# Fitting a minibinder to the aromatic surface of a UPF0127 protein

The surface this binder covers is rich in aromatic side chains. Phenylalanines project from a helix and nearby loops, joined by a tryptophan, other oily residues and some positively charged arginines. It belongs to UPF0127 protein H5T37_02485 from Methanobacteriales, and the sequence used here may be one domain of that protein.

Target sequence: MTILKVLNKTRNECLGNVKIADTFISRFKGLMFKKDIKEGLLLKMPEGRGRGGSSIHMFFMRISLDVIFLDAEKRVVDLATLKPWQVYIPNKPAKYIIELPQGSIADSGTRIGDIIEFYK

The starting minibinder, 66 residues long: QEEEELLDGNFSPEERRRFFLEEGDEEALEFFDFLVAASKEDPDATEEQRNLAYRMFVREWRADQQ

In silico complex, binder last:
Amino acid sequence: MTILKVLNKTRNECLGNVKIADTFISRFKGLMFKKDIKEGLLLKMPEGRGRGGSSIHMFFMRISLDVIFLDAEKRVVDLATLKPWQVYIPNKPAKYIIELPQGSIADSGTRIGDIIEFYK
Amino acid sequence: QEEEELLDGNFSPEERRRFFLEEGDEEALEFFDFLVAASKEDPDATEEQRNLAYRMFVREWRADQQ
Repeated sequence: MTILKVLNKTRNECLGNVKIADTFISRFKGLMFKKDIKEGLLLKMPEGRGRGGSSIHMFFMRISLDVIFLDAEKRVVDLATLKPWQVYIPNKPAKYIIELPQGSIADSGTRIGDIIEFYK
Repeated sequence: QEEEELLDGNFSPEERRRFFLEEGDEEALEFFDFLVAASKEDPDATEEQRNLAYRMFVREWRADQQ
């Protein structure tokens, strides 16, 4: 299983570690049923997804998550804190979606327009 | 029209599992059956939320096959 480090390059702030979800099942399952998490999740979206195809569901979640939506250049286009059973449609299409423990956005100071970097 | 019913129709879980069987997608069928069972056991899930989850699963499954 591949683990990536996530950095807010604009602010030089660590956002934590994520696992990659790049299959249909892994993306849909996400972090379902987890009562706590050590790693977040990086969803890589298929090509041609619009705003609706970049939507996020919190079905079967046990915890709230901070969610960061990125365009293909890894620029933050939307941010949300989502509760169990919510569905959310981002303001703009997203190529990458990052799910992190609640509080991660505030703790890092991440804002729309920031550039994000993933590395091993 | 069948695609529209697949995405927007008000099918039961039993009717929806037929879609996966017809495509021979055993992994999707197995996970779908798990979601149906888990949703019935979840005290926070309303019937509307369960049905939305089933519809979104089918919608995203079909999109991924293309």

Every structure and every effect on binding described here comes from computation, with nothing measured in a lab.

At the start, the binder's third helix lies against target Ile25, Phe28, Lys29, Met32, Phe33 and Phe60. The loop that follows reaches target Arg62 and Trp85, and the fourth helix runs from target Trp85 past Phe59 to Phe24 and Arg27. Each variant is made from the working design, meaning the best so far, and compared with it. All edits are to the binder.

## The two contact helices and their connecting loop

What happens with L35M in the third helix and D44N in the loop? The variant is predicted to bind about as well as the start, which remains the working design. Binder Leu35 rests against target Phe28, Met32 and Phe60. Methionine, similarly oily but more flexible, keeps both rings, while binder Phe31 takes over the contact with target Met32. Binder residue 44 only grazes target Trp85, charged or not.

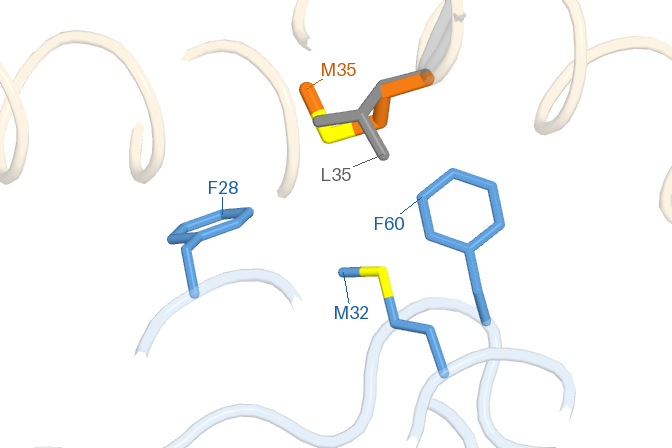
L35M beside target Phe28, Met32 and Phe60, with the old side chain in gray, the new one in orange and target residues in blue. Dashes in these pictures mark polar contacts in a single prediction; the text goes by what most predictions agree on, which may be fewer bonds.

How does the fourth helix take A53R and M56F? Together they are expected to hurt, and neither is kept. Binder Arg53 adds target Trp85 to alanine's contact with Phe59, and binder Phe56 adds target Phe28, Ser55 and His57 to methionine's partners. Meanwhile, the third helix gives up some contacts with target Met32, Phe33 and Phe60. Bulk on one helix may be unseating the other.

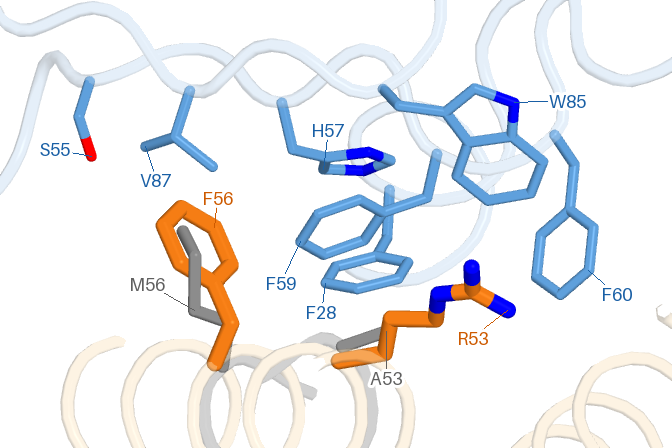
M56F and A53R among target Phe28, Ser55, His57, Phe59, Phe60, Trp85 and Val87.

What does E60P do further along that helix? This variant is far less likely to bind, by the model, and is dropped. Binder Glu60 lies against target Phe24 and Phe28, but with proline the binder cannot be reliably placed. Proline lacks the backbone hydrogen that helical hydrogen bonding needs, so a distorted helix is a plausible cause.

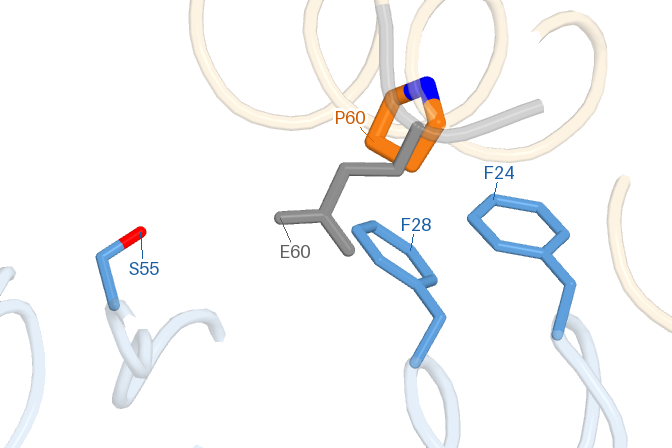
E60P near target Phe24, Phe28 and Ser55.

What comes of F31I in the third helix? It is predicted to bind worse, so phenylalanine stays. The ring of binder Phe31 covers target Ile25 and Lys29, whereas the variant yields no dependable arrangement to inspect. Isoleucine is smaller and branches right beside the backbone, a shape that may sit poorly in this helix.

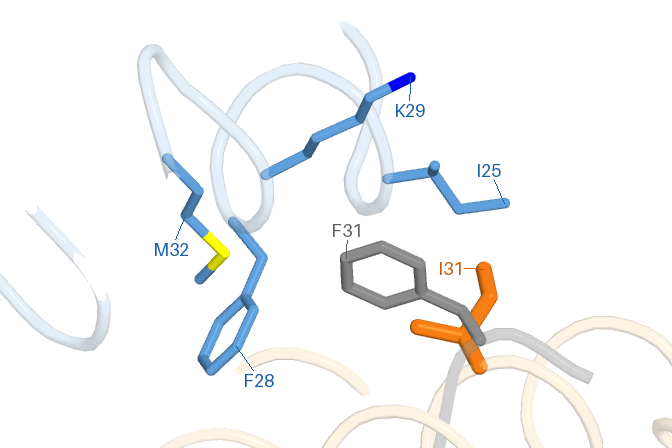
F31I with target Ile25, Phe28, Lys29 and Met32.

Does lengthening an acid in the loop with D44E matter? The edit is expected neither to help nor to hurt, and it is not adopted. Glutamate keeps the charge and, like aspartate, only brushes target Trp85.

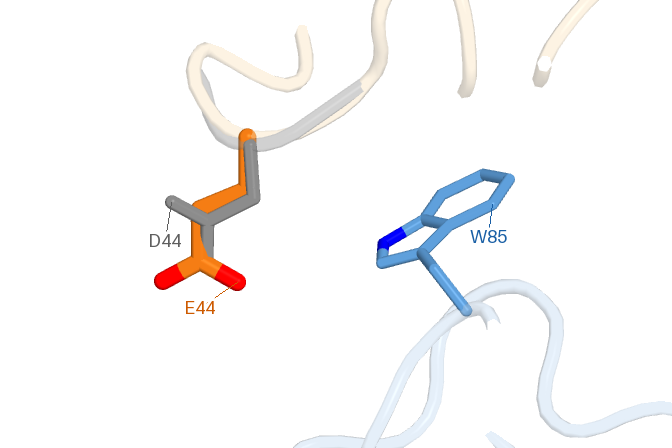
D44E next to target Trp85.

What if A45W enlarges a loop residue while F57I trims one in the fourth helix? The pair is predicted to bind much worse and is discarded. In the working design, binder Ala45 touches target Trp85, and binder Phe57 nestles among target Phe24, Ile25 and Phe28. The variant has no trustworthy placement. Crowding in the loop, loss of the aromatic ring, or both could be responsible.

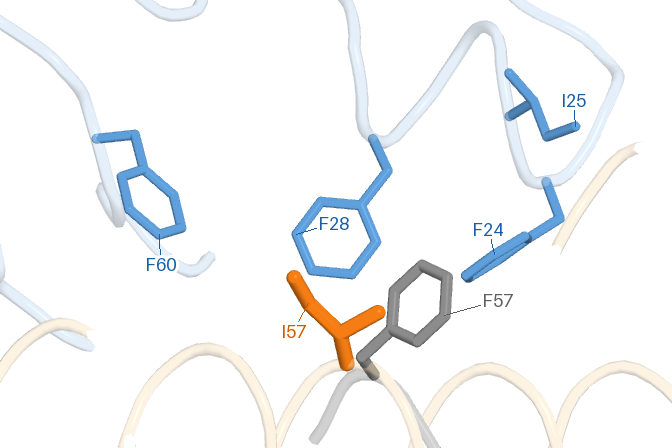
F57I amid target Phe24, Ile25, Phe28 and Phe60.

## Along the target from Phe24 to Phe33

How does leucine fare at binder position 31, in F31L? By the model, it is about as likely to bind, and the working design is unchanged. Leucine holds target Ile25 but lets go of Lys29. Nearby, binder Leu35 gains target Phe33, and binder Phe57 loses target Ile25. The ring thus seems dispensable, which suggests that isoleucine's trouble lies in its branching.

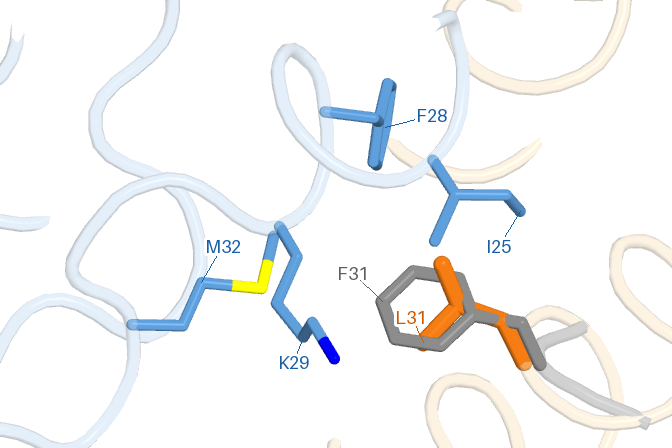
F31L with target Ile25, Phe28, Lys29 and Met32.

What about D44N combined with F57R? This pair is expected to hurt badly and is rejected. No reliable complex emerges to show the new contacts. Binder Asp44 hardly meets target Trp85, and D44N is tolerated alongside L35M, so suspicion falls on putting a charge where binder Phe57 meets the oily target Phe24, Ile25 and Phe28. That remains an inference, since F57R is not tried alone.

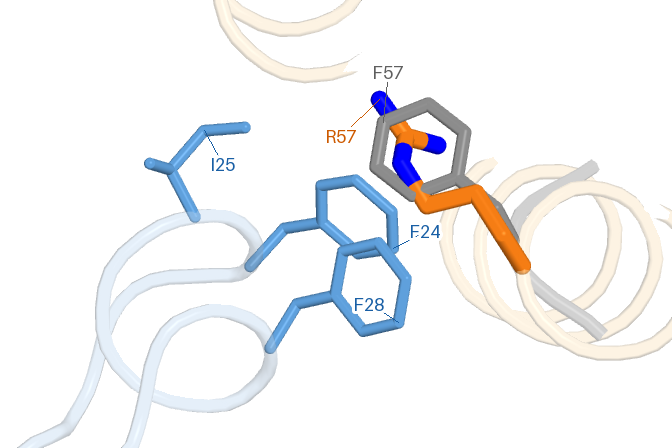
F57R facing target Phe24, Ile25 and Phe28.

What is the effect of W61E, one helical turn on? The variant is less likely to bind, by the model, so binder Trp61 stays. Both side chains touch target Phe24, so the pairing alone does not explain the result. Presumably tryptophan's broad ring system covers a phenylalanine better than a charged glutamate can.

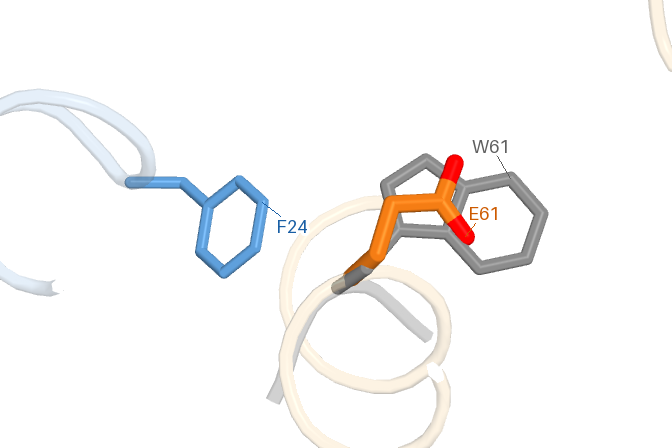
W61E beside target Phe24.

And if F34A removes a ring from the third helix? Predicted binding is about the same, and the edit is not carried forward. Binder Phe34 leans on target Phe33, while alanine makes no lasting contact. Target Phe28 also trades binder Leu35 for binder Phe31 as a partner. The ring at position 34 appears to contribute little.

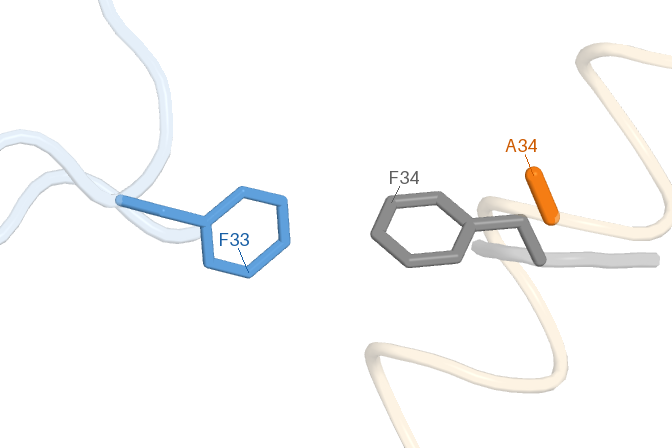
F34A next to target Phe33.

## Around target Phe28, Phe59 and Phe60

What do A53M and E60D do together in the fourth helix? The variant is predicted to bind far better, and it becomes the working design. Binder Ala53 touches only target Phe59, but methionine extends among target Phe28, Phe59 and Phe60, as a flexible, nonpolar chain is well suited to do. The shorter binder Asp60 keeps target Phe24 and, in this structure, loses Phe28.

Among other shifts, binder Met56 reaches target His57, and binder Arg59 forms a hydrogen bond with target Ser55. Filling the space between the rings is an attractive explanation, but the gain belongs to the two edits jointly.

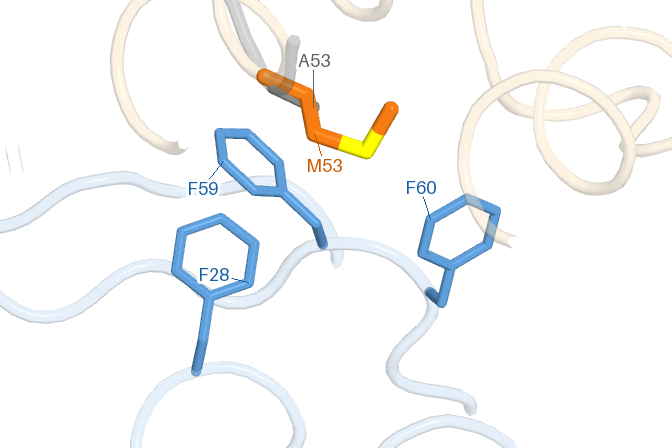
A53M among target Phe28, Phe59 and Phe60.

With those two in place, how does L35Y fare? It is expected to hurt, and leucine is retained. Tyrosine meets the same target residues, Phe28, Met32 and Phe60, but binder Phe31 loses its hold on target Phe28 and Lys29. Since methionine appears acceptable here, the rigid, hydroxyl-bearing ring may be displacing its neighbor.

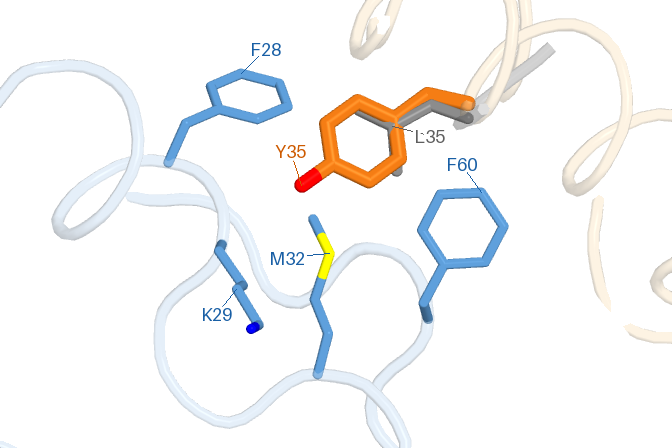
L35Y with target Phe28, Lys29, Met32 and Phe60.

Do S39A and N51K, one on each contact helix, change anything? The variant is about as likely to bind, by the model, and both edits are left behind. Binder Ser39 sits against target Phe60, which alanine only skims, and binder residue 51 has no consistent target partner in either form. Binder Asp44 settles against target Trp85 without evident benefit.

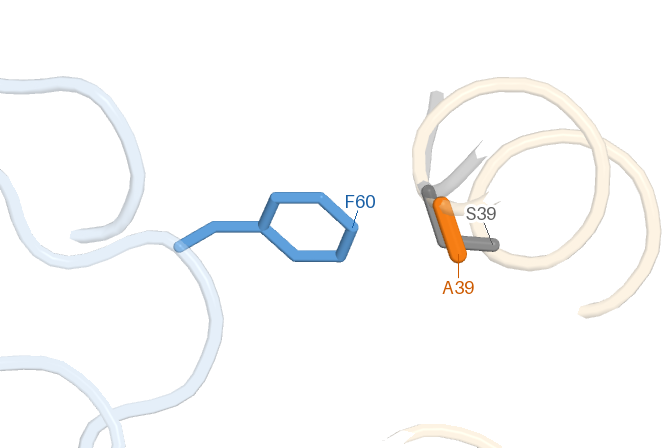
S39A beside target Phe60.

What about two amide side chains, from A38Q and F57N? This combination is predicted to bind worse and is set aside. Binder Gln38 adds target Phe33 to alanine's contact with Phe60, while binder Asn57 keeps target Phe28 but loses Phe24. Each variant lacking binder Phe57 has fared poorly, which suggests that its ring matters, though each also carries a second edit.

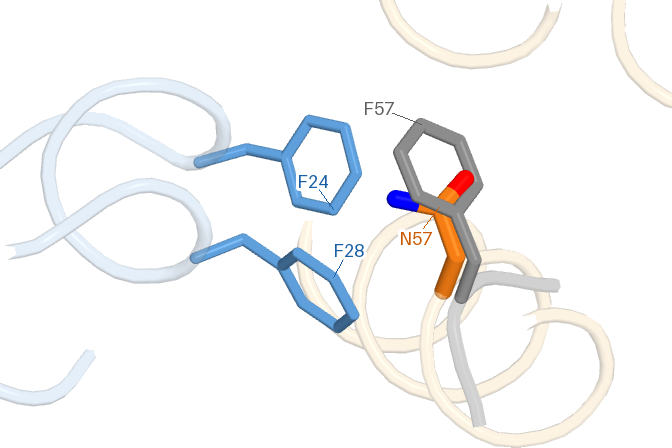
F57N near target Phe24 and Phe28.

## The edges, at target Arg49 and Trp85

What does A63L do near the end of the fourth helix? It is expected to help, and it joins A53M and E60D in the working design. Binder Ala63 scarcely reaches target Arg49, whereas leucine lies against it, probably using the nonpolar stretch below arginine's charged tip. Binder Glu3 also meets target Gly52 and hydrogen bonds to the backbone of target Gly53, while binder Met53 loses target Phe28. Here the gain traces to a single edit.

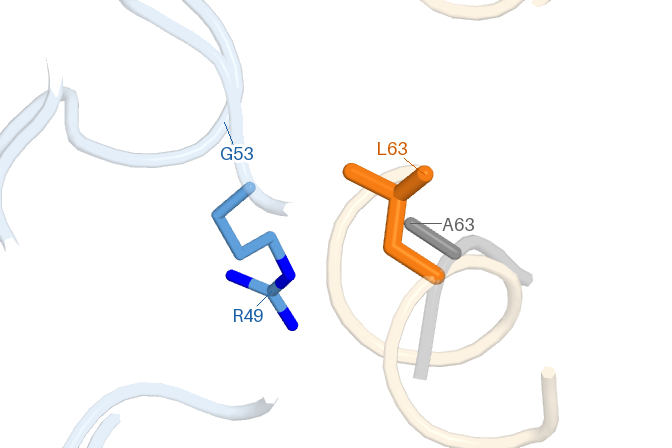
A63L with target Arg49 and Gly53.

How does S39A behave without a companion edit? It is predicted to bind no better and no worse, so serine stays. Both residues contact target Phe60, suggesting that the hydroxyl is unnecessary. Binder Glu3 loses target Gly52 and Gly53 at no apparent cost, so those contacts probably do not account for the benefit of A63L.

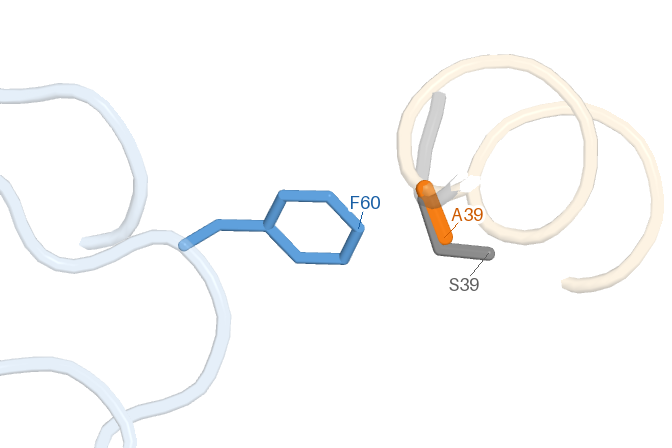
S39A next to target Phe60.

What follows from Q49L, early in the fourth helix? Little change in binding is expected, and the edit is not kept. Leucine rests on target Trp85 just as glutamine does. Binder Asp44 gains target Trp85 and binder Leu52 gains target Phe59, while binder Glu3 again disengages. An oilier side chain seems to offer no advantage here.

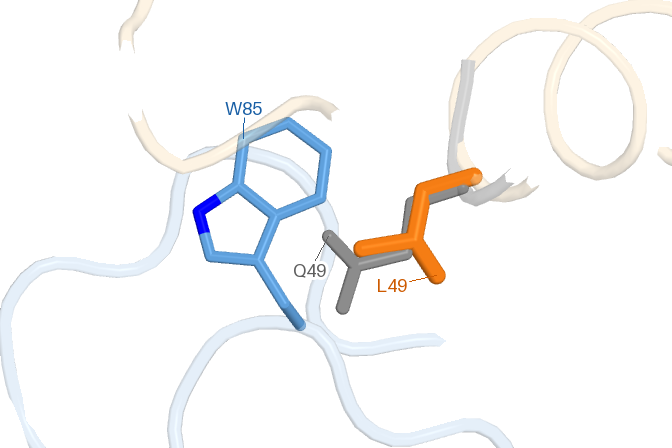
Q49L beside target Trp85.

And what of A45L, which faces that same tryptophan from the loop? By the model, binding is about equally likely, and alanine remains. Either side chain touches target Trp85. Binder Leu52 gains target Phe59, but binder Asp42 loses its salt bridge to target Arg62, and binder Glu3 lets go too. These changes may cancel, or each may be minor.

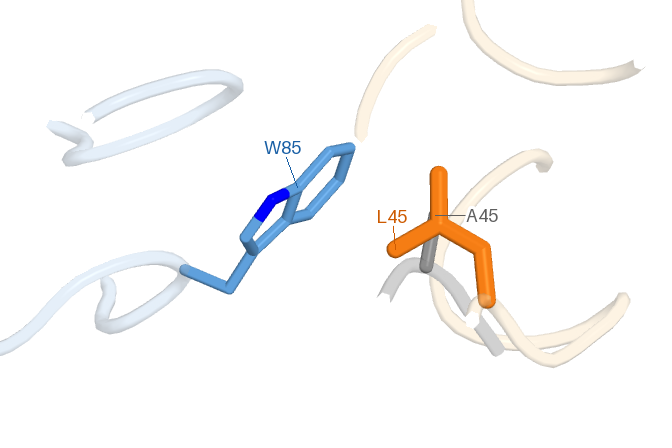
A45L alongside target Trp85.

What happens when E27F in the third helix accompanies L63V? The variant is predicted to bind worse, and neither edit is taken. Binder Glu27 lies against target Ile25, which phenylalanine only grazes. Binder Val63 contacts target Gly48 in place of Arg49, and binder Asp60 shifts from target Phe28 to Arg49. Valine's shorter reach and lower preference for helices could matter, but E27F may share the blame.

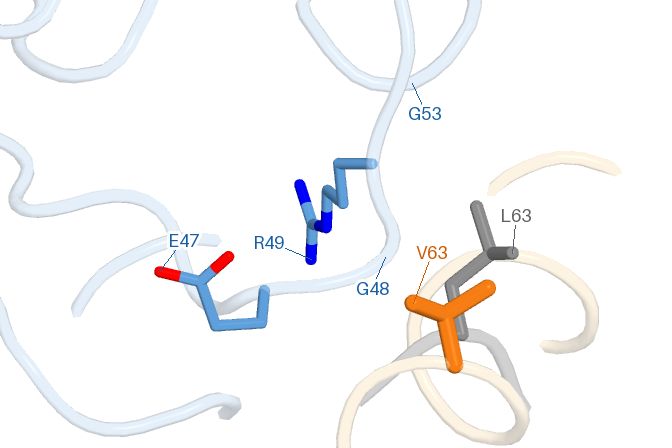
L63V near target Glu47, Gly48, Arg49 and Gly53.

## The interface as a whole

The best design overall carries A53M, E60D and A63L. It is predicted to bind far better than the start, and its interface is modelled with confidence.

Final sequence: QEEEELLDGNFSPEERRRFFLEEGDEEALEFFDFLVAASKEDPDATEEQRNLMYRMFVRDWRLDQQ

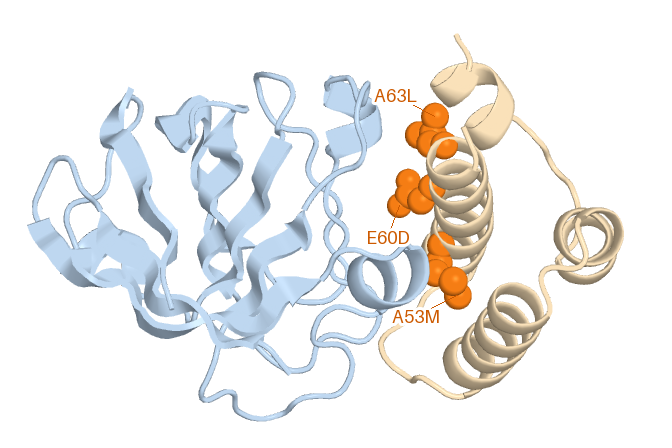
The final complex, with the target in pale blue, the binder in pale orange and the side chains that differ from the start as orange spheres.

The predictions favor a binder that covers the target's phenylalanines with well-fitted nonpolar side chains. On the binder's fourth helix, that means flexible methionines at 53 and 56 around target Phe59, and aromatic rings at 57 and 61 against target Phe24, with the ring at 57 also on target Phe28. The evidence for binder Met53 comes paired with a short acid at 60. At the helix's end, binder Leu63 lies along target Arg49, while binder Asp64 forms salt bridges with target Arg27 and Arg49.

On the binder's third helix, the predictions favor phenylalanine or leucine at 31 against target Ile25, and leucine or methionine at 35 against target Phe28 and Phe60. Binder positions 34, 39, 44, 45, 49 and 51 tolerate the substitutions tried, with no predicted gain.

The binder edits to avoid are proline at 60, isoleucine at 31, tyrosine at 35 and glutamate at 61. Paired edits also argue against replacing binder Phe57, combining A53R with M56F, or combining E27F with L63V. Reaching more of this target with one side chain does not ensure better predicted binding, and added bulk seems most useful where it fits without dislodging its neighbors.